Interviewer: How does a binder grip a helical surface where small alanines and larger hydrophobic side chains lie among polar and acidic groups? Our target is the small metal-binding protein from Methylomicrobium, and the binder is a 91-residue minibinder.

Target sequence: MTIKMINMLSGIMLGLGAVTVYAEENHLQQAVEHTMMAAKQTDGKAIAQHAQEALTHAVTADQHLDAGIKSLQEAVNQGNQNNGSAAQKAAQEASQHLTAAQ

Starting binder: SDYLKSYVKRAISNTDAAIDIVKANIDDPDKRPALEEELAELEDVKSDLTDVRDKLDNGDDSNLQNLAITAATAGRRAGRAAALIALILAQ

Predicted structure:
């Protein structure tokens, strides 16, 4: 599988989603895919471009995961206080962040 | 519960891909010590994710929020490791 075919397959799987925010919200997957691309390059500029993309996605994913974990902790806190509506809202917020981080 | 199963499955797949990248490049002696450090981290991440997956597959969701926190924390570790591997390879 050539690097262009791997990028094309990733684009095809996310192609309909690449027009949407979802493709750009799969930050952990994107970080790994760019790491894979960097590992397959021989041109230093191409390696650096993929490494930078991997880093950018990893930083964005980390921000979402931090917010998601904080929202999960809030859901636990609200559930322990028997505040079911607030617990559910916090869990929904956590789900949004975890989805974006993937 | 279905959401968390999907998240864990994707996280394991991403972790396995990162492990494969490390193993394919581990023969470079200048990069090997750093790659081995990330490999050890990724193996620990995979172990945590596999434990969560197994509990979810067995219907053991008595502590679902802790499972979610474990899975999200493992995801942070995997993402950090993947970026570090890319930076190591870019040297």
């Amino acid at each position: 599988m050539t690097i262009k075919m791997i990028n094309m397959l990733s684009g095809i799987m996310l192609g309909l989603g690449a027009v949407t925010v979802y493709a750009e919200e799969n930050h952990l997957q994107q970080a790994v895919e760019h790491t894979m691309m960097a590992a397959k390059q021989t041109d230093g500029k191409a390696i650096a471009q993929h490494a930078q993309e991997a880093l950018t996605h990893a930083v964005t994913a980390d921000q979402h995961l931090d917010a998601g974990i904080k929202s999960l902790q809030e859901a636990v806190n609200q559930g322990n206080q028997n505040n079911g509506s607030a617990a559910q809202k916090a869990a929904q917020e956590a789900s949004q962040h975890l989805t974006a981080a993937q | 519960s279905d959401y968390l199963k999907s998240y864990v499955k994707r996280a394991i797949s991403n972790t396995d891909a990162a492990i494969d990248i490390v193993k394919a490049n581990i023969d470079d002696p200048d990069k090997r010590p750093a790659l081995e450090e990330e490999l050890a981290e990724l193996e620990d991440v995979k172990s945590d994710l596999t434990d969560v997956r197994d509990k979810l597959d067995n219907g053991d969701d008595s502590n679902l929020q802790n499972l979610a926190i474990t899975a999200a924390t493992a995801g942070r570790r995997a993402g950090r490791a993947a970026a570090l591997i890319a930076l190591i390879l870019a040297q």

Designer: It has to cover nonpolar surface without crowding it or leaving buried polar groups unpaired. Every structure here, and every verdict on whether a mutation strengthens, weakens or maintains binding, is computed rather than measured. Each mutant is compared with the template, the best design so far. Initially that is the starting binder, which has no reliably modelled position on the target.

Interviewer: What do G79S and A83K do in the binder's third helix?

Designer: Predicted affinity is about unchanged. In the mutant, Ser79 hydrogen-bonds to the backbone of target Ala58, and Lys83 lies against target Leu55 and Ala58. These contacts bring no clear advantage, so neither mutation is kept.

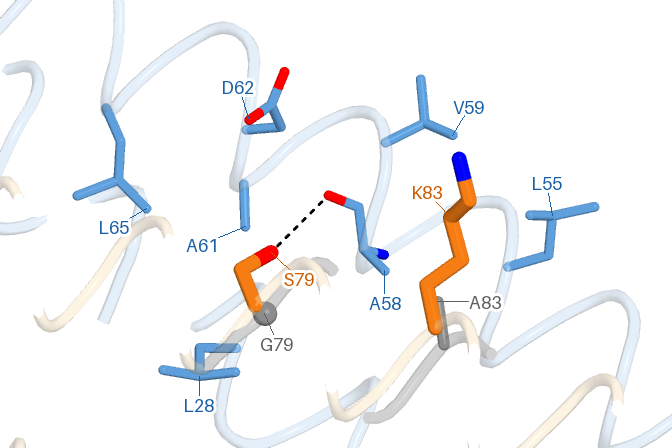
G79S and A83K near target Leu55, Ala58 and Asp62, with old side chains gray, new ones orange and target residues blue. Only one of the repeated predictions is pictured each time, with dashes for its possible hydrogen bonds; some don't hold up in repeat predictions, and the text doesn't count them.

Interviewer: And A11N, in the first helix?

Designer: The predicted effect is negative, and Ala11 stays. Neither version docks convincingly, so contacts offer no explanation. Asparagine suits helices less well than alanine, which may contribute.

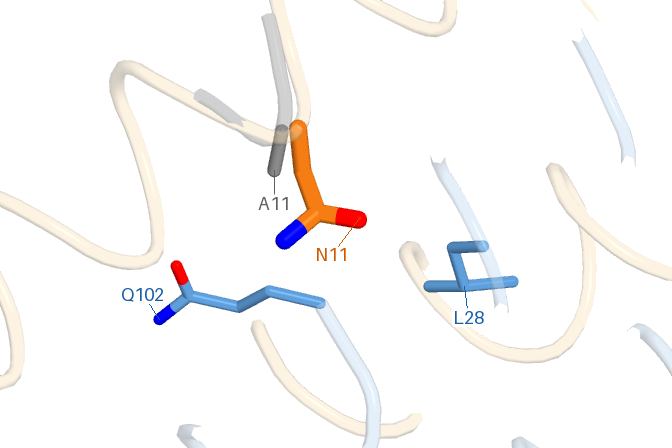
A11N, shown with target Leu28 and Gln102.

Interviewer: What about A72V with A90V, both in the third helix?

Designer: Predicted binding stays much the same, and the template stands. Valine adds nonpolar bulk, but the binder's placement is uncertain both before and after.

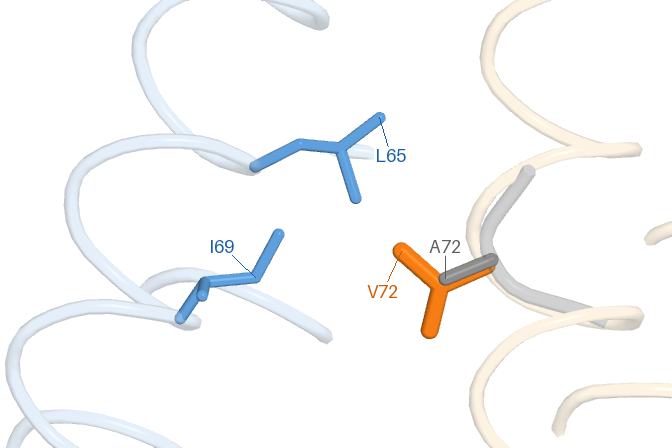
A72V near target Leu65 and Ile69, with the old binder overlaid on the new pose.

Interviewer: R10E reverses a charge in the first helix. What follows?

Designer: This mutant is predicted to bind more weakly and is dropped. Neither Arg10 nor Glu10 can be placed reliably against the target here, leaving the cause open.

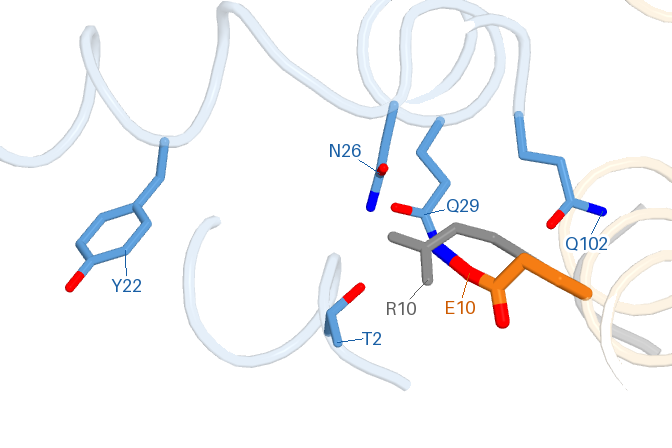
R10E, shown with target Asn26, Gln29 and Gln102.

Interviewer: How does Q65F, in the third helix, fare?

Designer: Predicted affinity rises, and this becomes the template. Where the glutamine version has no settled position, Phe65 nestles among target Ile6, Leu9, Ser10, Leu72, Ala75, Val76 and Ala91. Burying an aromatic ring in this mostly nonpolar patch plausibly anchors the binder.

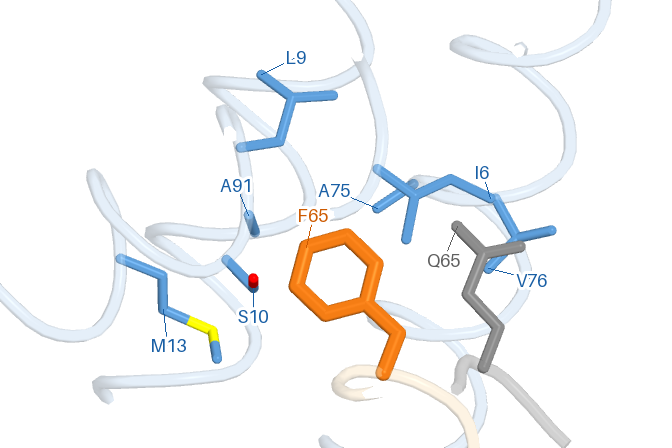
Q65F among target Ile6, Leu9, Ser10, Ala75, Val76 and Ala91.

Interviewer: What happens with R10Y on that template?

Designer: It is predicted to bind far more tightly, so Tyr10 is carried forward. Arg10 hydrogen-bonds to target Gln29 and rests against Gln102, whereas Tyr10 only grazes Gln102. Elsewhere, binder Tyr3 gains a hydrogen bond to the backbone of target Ser95, while the backbone of binder Tyr7 loses one to target Gln102. Tyr10's own contact hardly explains the gain; perhaps the first helix sits better overall.

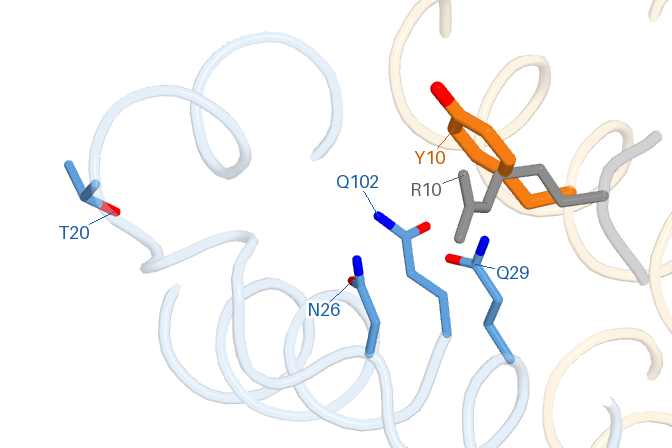
R10Y, shown with target Asn26, Gln29 and Gln102.

Interviewer: And the adjacent mutations F65L and N66E?

Designer: Predicted affinity falls sharply, and both are discarded. In the template, Phe65 contacts target Ser10, Ala75, Val76 and Ala91, while Asn66 brushes Val76. The mutant has no dependable binding mode. Leucine may fill the patch poorly, or glutamate may be unwelcome beside it; the pair cannot separate these possibilities.

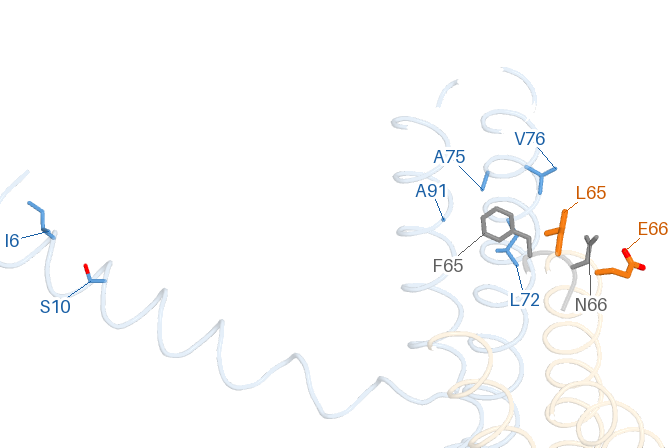
F65L and N66E with target Ser10, Ala75, Val76 and Ala91.

Interviewer: What of F65Q together with A83L?

Designer: The predicted effect is strongly negative, so the template holds. Phe65's packing and Ala83's contact with target Leu55 give way to an uncertain placement. Undoing the helpful Q65F is a likely cause, though extra bulk at position 83 could also matter.

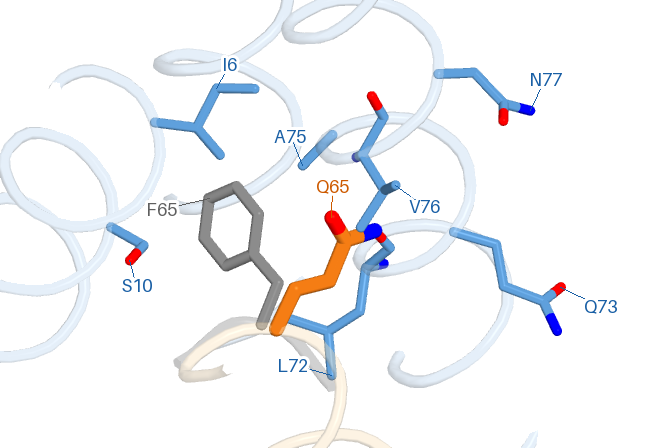
F65Q near target Leu72, Ala75 and Val76, with the mutant overlaid on the earlier design's pose.

Interviewer: Near the end of the third helix, what does L87M do?

Designer: The predicted effect is roughly neutral, and Leu87 remains. Either side chain just reaches target Ala51, which may be why a similarly sized hydrophobic residue is tolerated. Binder Tyr7 picks up contact with target Leu65, without evident benefit.

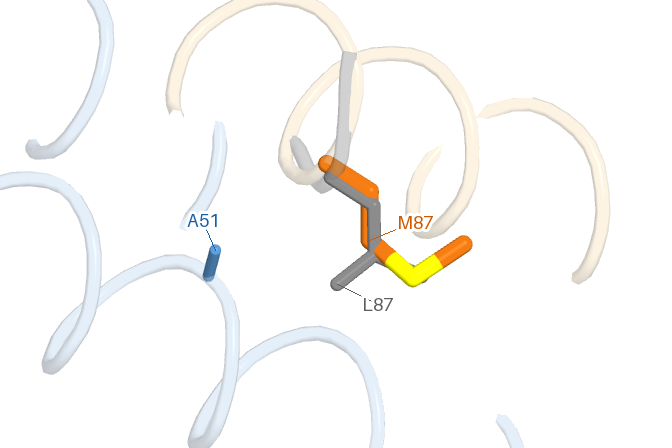
L87M beside target Ala51.

Interviewer: Suppose F65L is paired with I69R, a helical turn away?

Designer: That mutant is predicted to bind far more weakly and is set aside. Leu65 meets target Leu72, Gln73 and Val76, giving up the ring's contacts with Ser10, Ala75 and Ala91. Binder Ile69 presses against target Leu72 and Gln73, but Arg69 only skims target Ile69 and Gln73. In the first helix, Ser6 and Tyr7 gain contacts while Tyr3 loses hydrogen bonds to target Ser95 and Thr99. Poorer hydrophobic packing seems likely, but neither mutation can be blamed alone.

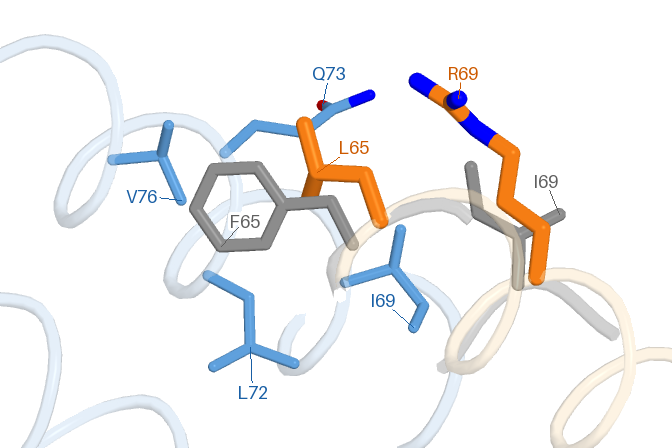
F65L and I69R near target Ile69, Leu72, Gln73 and Val76, with the old binder overlaid on the new pose.

Interviewer: A68S adds a hydroxyl on the third helix. What is the result?

Designer: Predicted affinity falls steeply, so Ala68 is retained. Its methyl group sits against target Leu72, and with serine the binder no longer has a well-defined position. The hydroxyl may be costly to bury against a side chain that cannot hydrogen-bond.

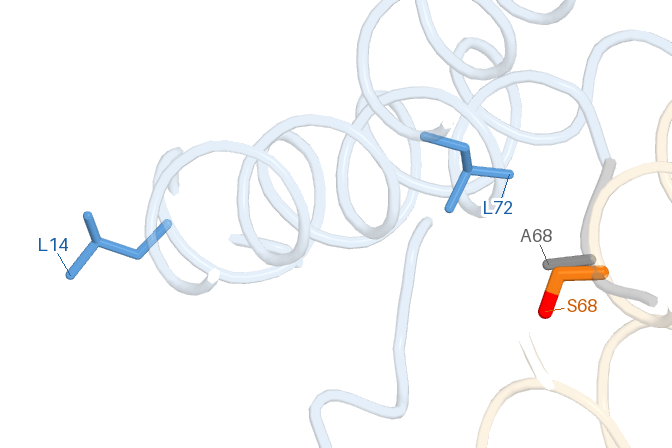
A68S, shown with target Leu14 and Leu72.

Interviewer: And A82L, farther along that helix?

Designer: The predicted effect is positive, making this the new template. Ala82 hydrogen-bonds through its backbone to target Thr35, while Leu82 lies across target Ala31, Val32 and Thr35. The added nonpolar burial apparently outweighs packing lost between binder Asn14, Ala83 and Ala86 and target Gln29, Leu55 and Thr35, respectively.

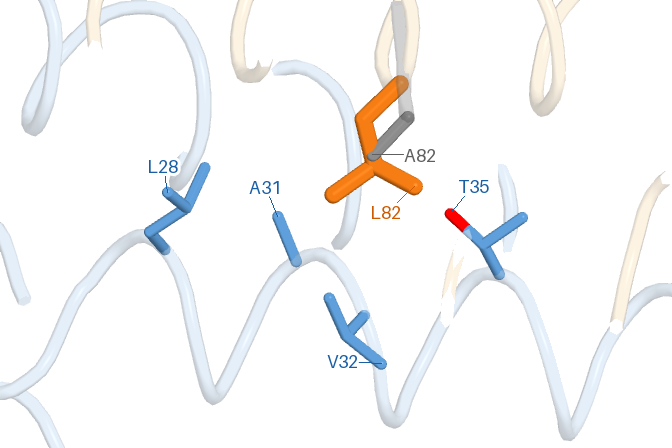
A82L with target Leu28, Ala31, Val32 and Thr35.

Interviewer: What do the nearby A83F and A86S do together?

Designer: The binder is predicted to bind much more weakly, and neither is adopted. Ala83 lightly touches target Leu55 and Ala58, and Ala86 fits against target Ala51, but the mutant cannot be placed with confidence. The ring might crowd the interface, the hydroxyl might be buried unpaired, or both.

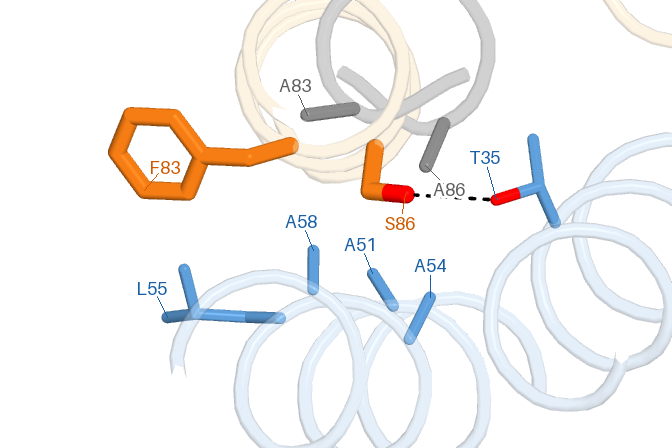
A83F and A86S with target Ala51, Ala54, Leu55 and Ala58.

Interviewer: How about A34D, in the second helix?

Designer: Predicted affinity holds about level, and the template is unchanged. Neither residue makes lasting contact with the target, which probably explains the tolerance. Binder Tyr3 gains packing against target Leu98, to no clear effect.

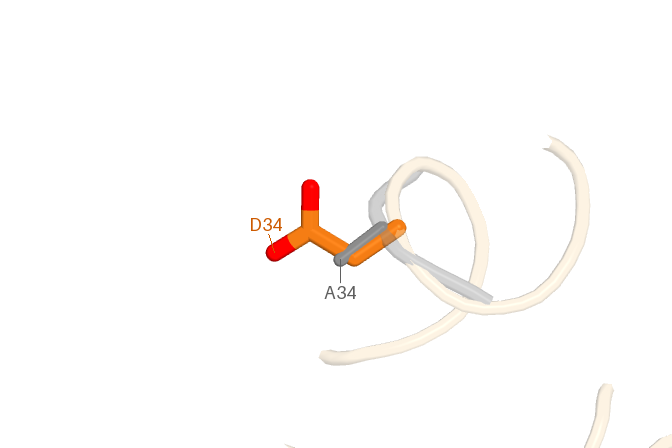
A34D, with no target residue near enough to be drawn.

Interviewer: What comes of Y7F in the first helix with A78V in the third?

Designer: This mutant is predicted to bind more tightly, and both mutations enter the template. Phe7 keeps tyrosine's contacts with target Leu98 and Gln102 and adds Leu65, although binder Tyr3 loses its hydrogen bonds to target Ser95 and Thr99. Position 78 has no consistent target contact either way. Removing the hydroxyl may suit the leucines, but Val78 could act within the binder, so the credit cannot be assigned.

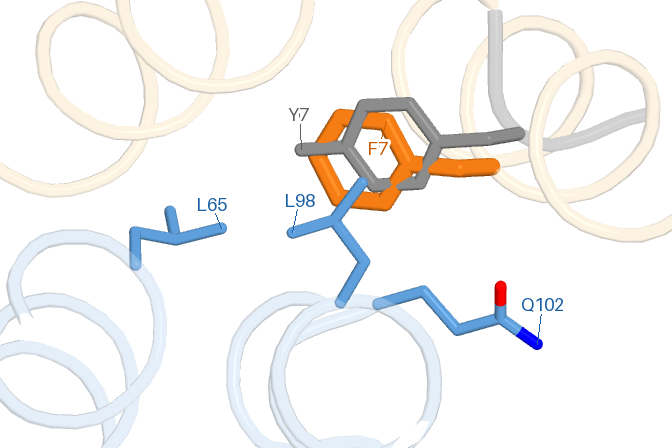
Y7F with target Leu65, Leu98 and Gln102.

Interviewer: And F7L at that same position?

Designer: Predicted affinity falls, so Phe7 stays. Leu7 still meets target Leu98 and Gln102 but misses Leu65. Binder Tyr3 regains hydrogen bonds to target Ser95 and Thr99, and binder Ala17 meets target Val32, without making up the difference. The ring's reach seems to matter more than those bonds.

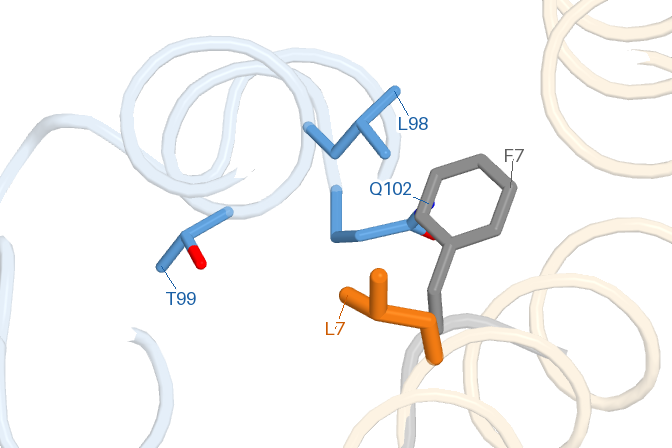
F7L near target Leu98, Thr99 and Gln102, with the old binder overlaid on the new pose.

Interviewer: What does L82F do in the third helix?

Designer: It has a large negative predicted effect, and Leu82 is kept. In this template leucine contacts target Ala31 and Val32; phenylalanine touches both plus Thr35, so lost contacts are no explanation. Since leucine also beats alanine, the site may need moderate bulk yet accommodate a rigid ring poorly.

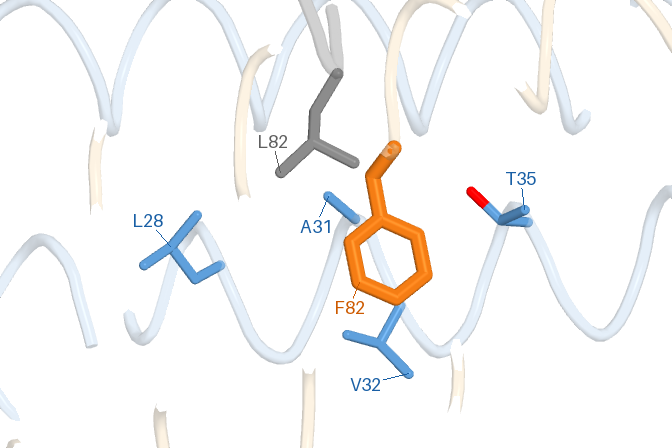
L82F with target Leu28, Ala31, Val32 and Thr35.

Interviewer: Which design comes out best overall?

Designer: The one carrying Y7F, R10Y, Q65F, A78V and A82L. It is predicted to bind far more tightly than the starting binder, with a confidently modelled interface.

Final sequence: SDYLKSFVKYAISNTDAAIDIVKANIDDPDKRPALEEELAELEDVKSDLTDVRDKLDNGDDSNLFNLAITAATAGRRVGRALALIALILAQ

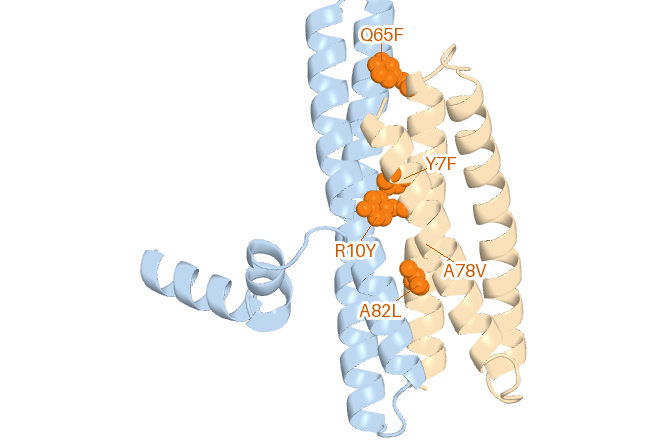
The whole final complex, with the target pale blue, the binder pale orange and side chains that differ from the start as orange spheres.

Interviewer: So what does this target want from a binder?

Designer: The predictions favor a largely hydrophobic face built from the first and third helices. On the third, they favor phenylalanine at 65 against target Ala75, Val76 and Ala91, alanine at 68 and isoleucine at 69 against target Leu72, and leucine at 82 against target Ala31 and Val32. On the first, they favor phenylalanine at 7, spanning target Leu65, Leu98 and Gln102, and tyrosine at 10 beside Gln102.

Binder Arg76 forms modelled salt bridges with target Asp62 and Asp66, while binder Ile21, Ile85 and Leu89 cover the target helix bearing Thr35, Met36 and Ala39, though no mutant tests these positions.

The predictions argue against serine at 68, phenylalanine at 82 and leucine at 7. They also disfavor every combination tried that replaces Phe65, as well as a ring at 83 paired with serine at 86. Matching each side chain's size and polarity to its patch appears to count for more than simply adding contacts.